# Nanobody substitutions against an Acidobacteriota STAS domain-containing protein

The target was a STAS domain-containing protein from Acidobacteriota: MRQKGNTGNLMNVRSRREGNVAVIYAGDYLNKLSGERIERECQNQLDAGCQSLILSFKETQLVNSIGVSILLGVLDAAEKVGATLVFSDLNKANNELFDMLGLSLHVKIMDDEQAAISALQPATIQNHA

The starting nanobody, numbered sequentially along its chain: EVQLVESGGGLVQAGGSLRLSCAASGSISLGESLRWYRQAPGKQRELVASILLGSFTGYVDSVKGRFTISRDNAENTLYLQMNSLKPEDTAVYYCWDRRGLLSTDNYWGQGTQVTVSS

Predicted structure:
């Protein structure tokens, strides 16, 4: 157990800003707990007026269904406020899993962060492609 | 085993509308990932629309703005509302049900014919 005391910062999702784009990292295992942390961070960015978010799977090895379900809710929340959220950096296994889910009909998936940032900056003409 | 039954197909003039329905036999609830596919004569079966968890919808480009996928939880029924129909929409339409979001268990309906005449 964690006996030396916990700090809330160590349990927060890692994120960064590139101009008006927020990049949020999904971490090693996308599950209920990490999904809720991602949801909170995405909401924090949206509340701060951010209109462009990238969820990076660069660090992500595993996903489960509860984590994915939470992310679908996050996508819906972003859409309702007119913000754009895209996914990036899926490894081969997760890309195949997300293909099985048909997620490309529901979210734009980019090869890497730079491609995603380029597509979203500045007021990028469209996310239709 | 889940048996899916489509209905609502038929003959319609170009520009017209049809609403397809898909229900599971008995009292079995529909799954978490639901799709409509279609197969035109001489072509491979293709994805048309997807709904995840009863609310997150997606469409292929050729039907965006014309077709609407939805699920009625009270009726336990999947729908495809098809508007502004074109002759190229002519196909057998199939519903598809995957039980859990990441499950490999999935089921096909037997299909319903949609014919759009010019």
């Amino acid at each position: 157990m964690r006996q030396k005391g916990n700090t809330g910062n160590l349990m927060n999702v890692r994120s960064r800003r590139e101009g008006n784009v927020a990049v949020i990292y999904a971490g090693d295992y996308l599950n209920k707990l990490s999904g809720e942390r991602i949801e909170r961070e995405c909401q924090n960015q949206l509340d701060a007026g951010c209109q462009s978010l990238i969820l990076s799977f660069k660090e992500t090895q595993l996903v489960n269904s509860i984590g994915v379900s939470i992310l679908l809710g996050v996508l819906d929340a972003a859409e309702k406020v007119g913000a754009t959220l895209v996914f990036s950096d899926l490894n081969k296994a997760n890309n195949e899993l997300f293909d099985m889910l048909g997620l490309s009909l529901h979210v734009k998936i980019m090869d890497d962060e730079q491609a995603a940032i380029s597509a979203l900056q500045p007021a990028t003409i469209q996310n239709h492609a | 085993e889940v048996q899916l039954v489509e209905s609502g197909g038929g003959l319609v003039q170009a520009g017209g509308s049809l609403r397809l329905s898909c229900a599971a036999s008995g009292s079995i609830s529909l799954g978490e990932s639901l799709r409509w596919y279609r197969q035109a004569p001489g072509k491979q079966r293709e994805l048309v629309a997807s709904i995840l968890l009863g609310s997150f919808t997606g469409y292929v480009d050729s039907v965006k703005g014309r077709f609407t996928i939805s699920r009625d939880n009270a009726e336990n029924t999947l729908y495809l509302q098809m508007n502004s129909l074109k002759p190229e929409d002519t196909a057998v339409y199939y519903c598809w049900d995957r039980r859990g979001l990441l499950s490999t268990d999935n089921y096909w309906g037997q299909g319903t014919q949609v014919t759009v005449s010019s």

Every structure, gain, loss and neutral effect here was computed, not measured.

## Trial 1: phenylalanine in place of Leu102

Checked in silico, this CDR3 substitution looked like an upgrade. The leucine had packed against the target's Asn64, Ser65, Leu97 and Leu101. Phenylalanine kept those contacts and reached Val63 and Val68, so its ring probably covered more hydrophobic surface. It entered the working design.

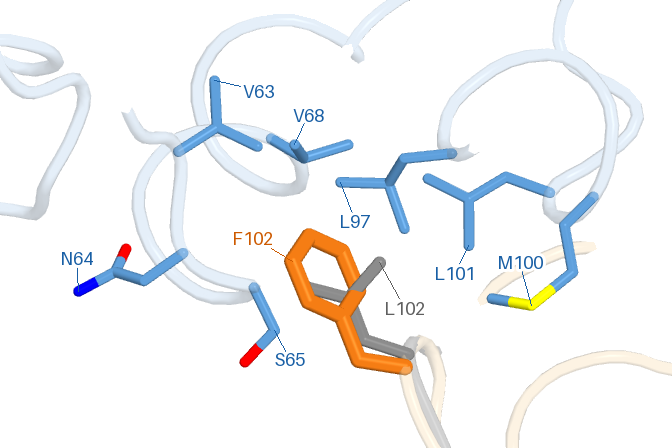
Phenylalanine (orange) in place of binder Leu102 (gray), with target residues including Val63, Val68 and Leu97 in blue. The close-ups each come from a single predicted structure, whose polar contacts are dashed; the discussion ignores those that don't recur across predictions.

## Trial 2: isoleucine in place of Leu52, alanine in place of Leu53, isoleucine in place of Tyr59

With these CDR2 substitutions applied, binding was predicted to weaken sharply. Leu52 had rested on the target's Leu72 and His106, Leu53 on Ser69, and Tyr59 had grazed Leu105. The variant could not be placed reliably, and no single substitution could be blamed.

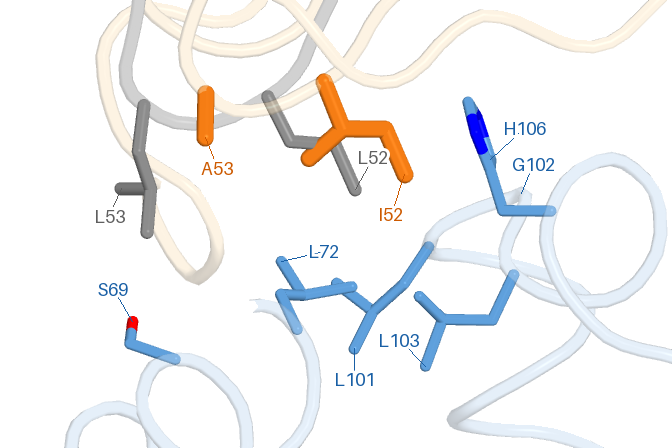
Isoleucine and alanine in place of binder Leu52 and Leu53, with target Ser69, Leu72 and His106.

## Trial 3: asparagine in place of Ser50, phenylalanine in place of Leu52, tryptophan in place of Phe56

This CDR2 set sent predicted binding far below the working design. Ser50 had hydrogen-bonded to the target's His106, while Leu52 and Phe56 shared its Leu72. Enlarging all three may have crowded the patch, but there was no dependable pose to check.

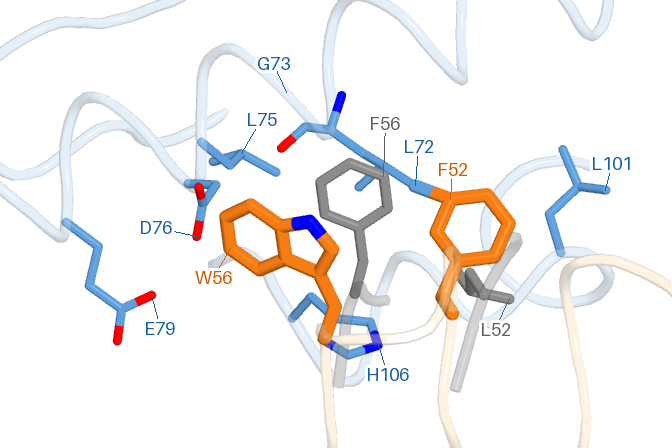
Phenylalanine and tryptophan in place of binder Leu52 and Phe56, with target Leu72, Asp76 and His106.

## Trial 4: methionine in place of Leu52

Against the working design, this was computed to be worse. Methionine met the target's Leu72 and His106 just as leucine had, so the contacts did not explain the loss. Leucine's shape may simply have fitted better.

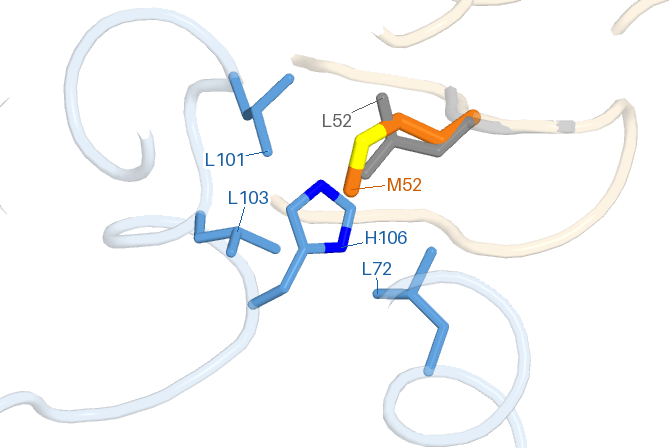
Methionine in place of binder Leu52, with target Leu72 and His106.

## Trial 5: leucine in place of Phe56

In silico, this looked like a wash. Phenylalanine had covered the target's Leu72, Gly73 and Asp76. Leucine gave up Gly73 but added Leu75 and His106, with a backbone hydrogen bond to the latter. The binder's Leu53 and Leu101 also reached target Leu72. The trade apparently balanced, and Phe56 stayed.

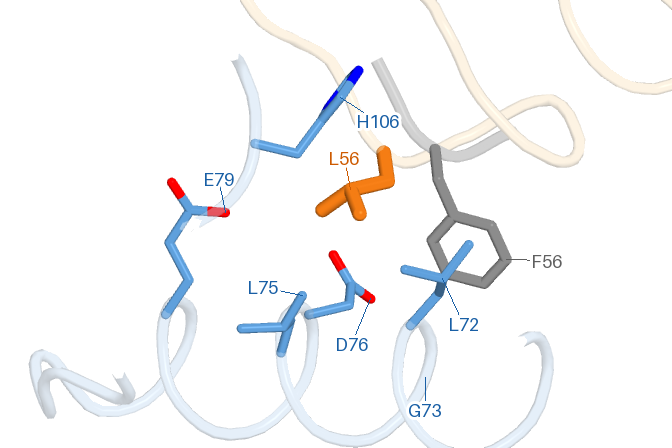
Leucine in place of binder Phe56, with target Leu72, Gly73, Leu75 and Asp76.

## Trial 6: leucine in place of Arg35

With this CDR1 substitution, the interaction was expected to weaken greatly. Arginine had hydrogen-bonded to the backbone of the target's Met100 and Leu101, whereas leucine could only lean on Leu101. Binder Tyr37 picked up a bond to the Met100 backbone, and Phe56 lost target Leu72 and Gly73 while gaining Glu79. Arginine's long, polar reach probably anchored the arrangement.

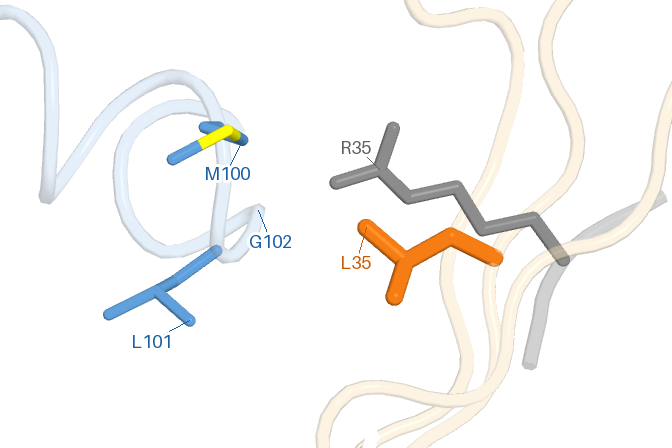
Leucine in place of binder Arg35, with target Met100, Leu101 and Gly102.

## Trial 7: proline in place of Leu53, glutamine in place of Arg99, glutamate in place of Asn106

Together these put modelled binding well below the working design. Position 53 lost the target's Ser69 and only brushed Leu72, while binder Phe102 lost target Val63 and Asn64. Neither CDR3 position, 99 or 106, made steady contact before or after. Proline's backbone constraint was a plausible but untested culprit.

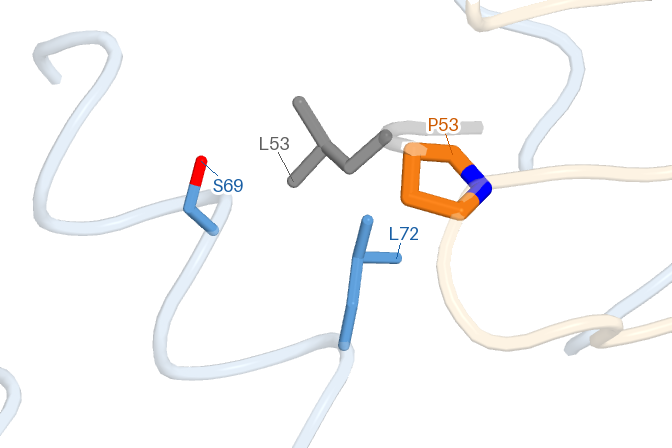
Proline in place of binder Leu53, with target Ser69 and Leu72.

## Trial 8: arginine in place of Phe56, glutamate in place of Phe102

This pair was computed to be much worse than the working design. No trustworthy complex emerged. The rings had covered the target's Leu72 and its Val68/Leu97 patch respectively, and burying charges against such greasy surfaces would probably be costly.

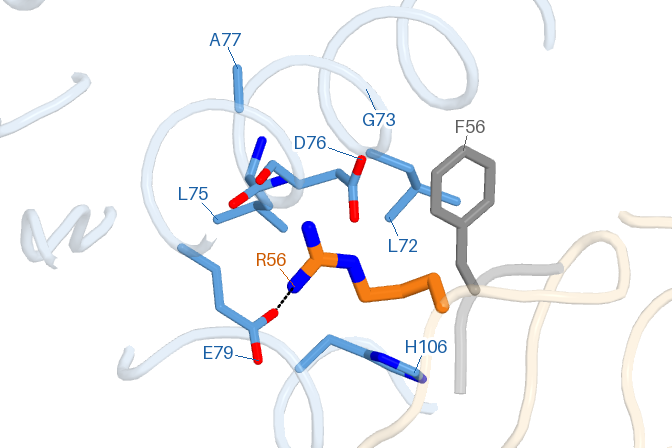
Arginine in place of binder Phe56, with target Leu72, Gly73 and Asp76.

## Trial 9: tyrosine in place of Leu101, proline in place of Phe102

Checked computationally, this CDR3 pair looked like a major downgrade. Both original side chains had touched the target's Leu101, and the variant's placement was uncertain. Tyrosine's bulk, proline's rigidity and shorter reach, or both may have spoiled the fit.

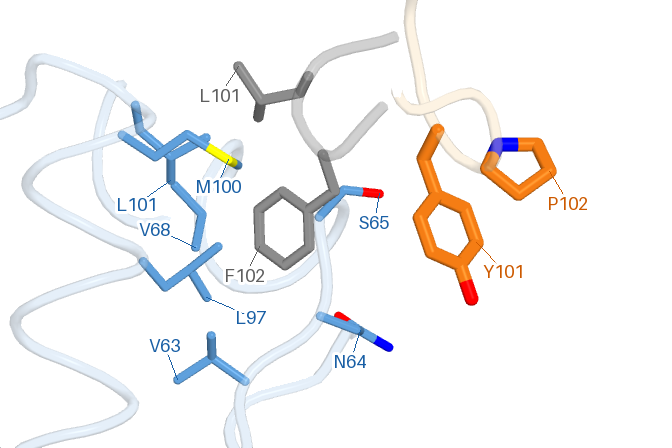
Tyrosine and proline in place of binder Leu101 and Phe102, laid onto the earlier pose beside target Val68, Leu97 and Leu101.

## Trial 10: isoleucine in place of Leu52

Applied alone, this substitution was predicted to weaken binding. Contacts with the target's Leu72 and His106 persisted, leaving the loss unexplained. As with methionine, the result suggested that hydrophobicity was not enough without leucine's shape.

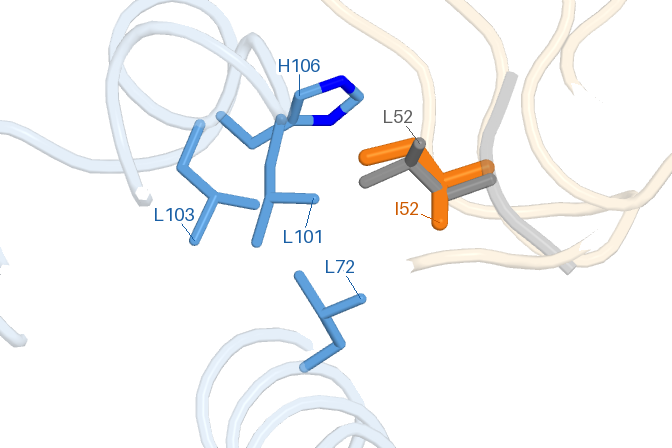
Isoleucine in place of binder Leu52, with target Leu72 and His106.

## Trial 11: isoleucine in place of Leu53

This substitution took predicted binding steeply down from the working design. Leucine had lain against the target's Ser69, but the variant gave no credible pose. Branching nearer the backbone may have disturbed CDR2. Alanine and proline here had also appeared only in much poorer variants.

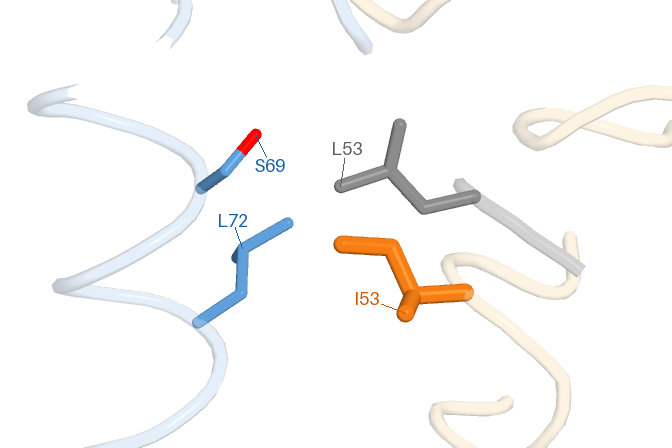
Isoleucine in place of binder Leu53, with target Ser69 and Leu72.

## Trial 12: threonine in place of Leu34, glutamine in place of Arg99

Compared with the working design, this pair was computed to be better, and both were kept. Neither position, in CDR1 and CDR3 respectively, touched the target steadily before or after. Binder Leu53 gained contact with target Leu72, hinting at an indirect effect on the loops, though the contacts offered no firm explanation.

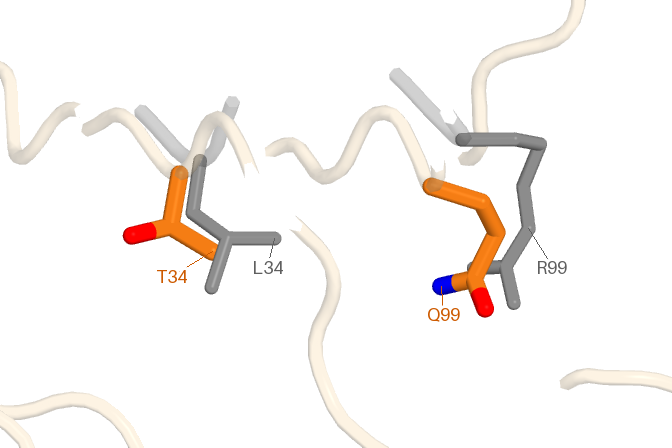
Threonine and glutamine in place of binder Leu34 and Arg99, with no target residue close enough to draw.

## Trial 13: leucine in place of Phe102

In silico, this reversion looked like a downgrade. The target's Val63 and Val68 slipped out of this residue's reach, and a new contact between binder Leu101 and target Ser65 apparently did not compensate. That agreed with the first trial, and Phe102 stayed.

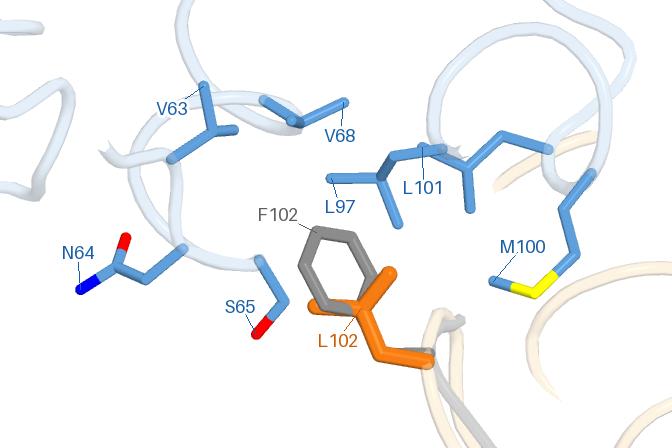
Leucine in place of binder Phe102, with target Val63, Val68 and Leu97.

## Trial 14: glutamate in place of Gly54

With this CDR2 substitution, binding was expected to hold about level. Neither residue made steady target contact, so the added charge probably sat in solvent. Gly54 was retained.

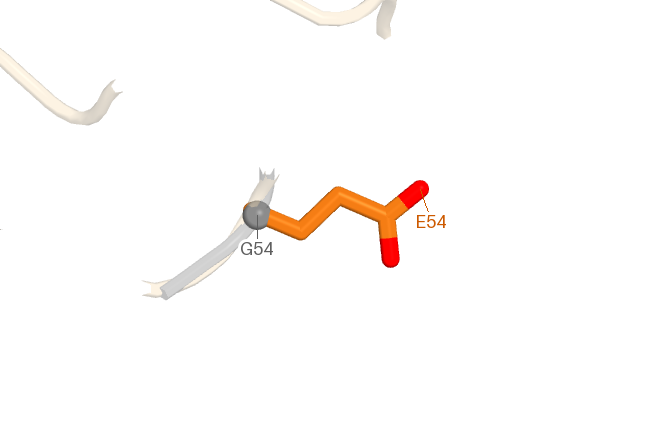
Glutamate in place of binder Gly54, with no target residue near enough to show.

## Trial 15: asparagine in place of Thr57, tyrosine in place of Arg98

This pair left modelled binding far below the working design. CDR2 position 57 only skimmed the target's His106 either way. In CDR3, tyrosine packed against target Met100 and Leu101 but lacked arginine's hydrogen bond to the Met100 backbone. The pose shifted, and binder Arg35 lost its bond to target Leu101. Extra packing seemed a poor exchange for those bonds, though neither substitution was tested alone.

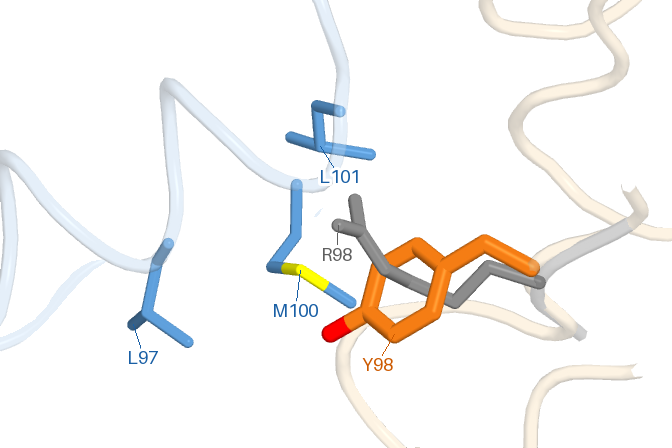
Tyrosine in place of binder Arg98, with the old binder laid onto the new pose beside target Leu97, Met100 and Leu101.

## Trial 16: asparagine in place of Ser50, phenylalanine in place of Tyr59, methionine in place of Phe102

Against the working design, this set was computed to be better, and all three were adopted. Asparagine preserved serine's hydrogen bond to the target's His106, added one to the Gly102 backbone and packed against Leu105. Position 59 still only grazed Leu105, and methionine lost target Val63 and Val68, as leucine had.

Asparagine's longer amide was a plausible source of the gain, but it was not isolated. Its presence in trial 3 suggested that its neighbours mattered.

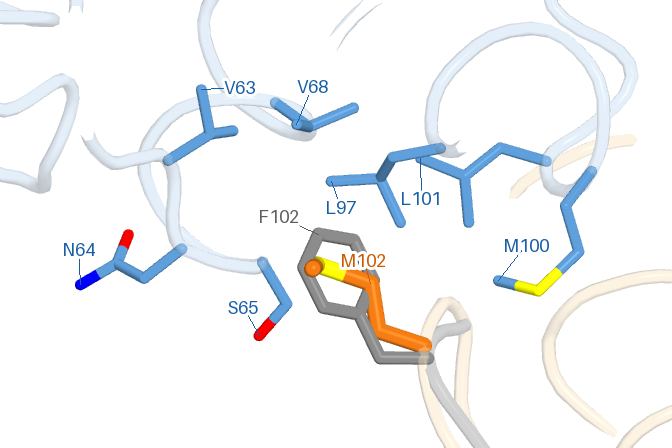
Methionine in place of binder Phe102, with target Asn64, Ser65, Leu97 and Leu101.

## What the predictions favor

The best design carried Thr34, Asn50, Phe59, Gln99 and Met102. It had a confidently modelled interface and was predicted to be far better than the start.

Its sequence: EVQLVESGGGLVQAGGSLRLSCAASGSISLGESTRWYRQAPGKQRELVANILLGSFTGFVDSVKGRFTISRDNAENTLYLQMNSLKPEDTAVYYCWDRQGLMSTDNYWGQGTQVTVSS

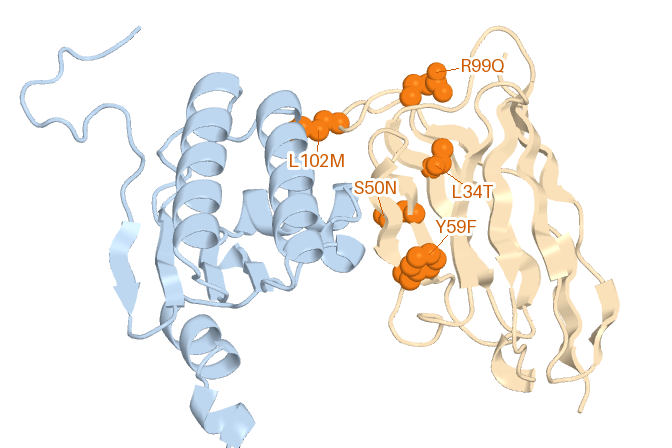
The final complex, with the target pale blue, the binder pale orange and the changed side chains as orange spheres.

The predictions favored hydrophobic cover for the target's helical face around Ser69 and Leu72: leucine specifically at binder positions 52 and 53, and phenylalanine or leucine at 56. Binder Leu101 covered target Val68, and framework Leu47 met target Leu105. Position 102 suited a sizeable hydrophobe against target Leu97 and Leu101. Phenylalanine beat leucine there, while methionine was tried only alongside other substitutions.

The target's backbone from Met100 to Gly102, along with His106, called for hydrogen-bonding partners, supplied by binder Arg35 and Asn50. Arg98 also seemed worth keeping, although it was not among the final design's contacts.

The clearest things to avoid were leucine at binder position 35, isoleucine at 52 or 53, and methionine at 52. Charges or prolines at the hydrophobic contacts, and larger rings at 52 and 56, also fared badly in the predictions, though only in combinations.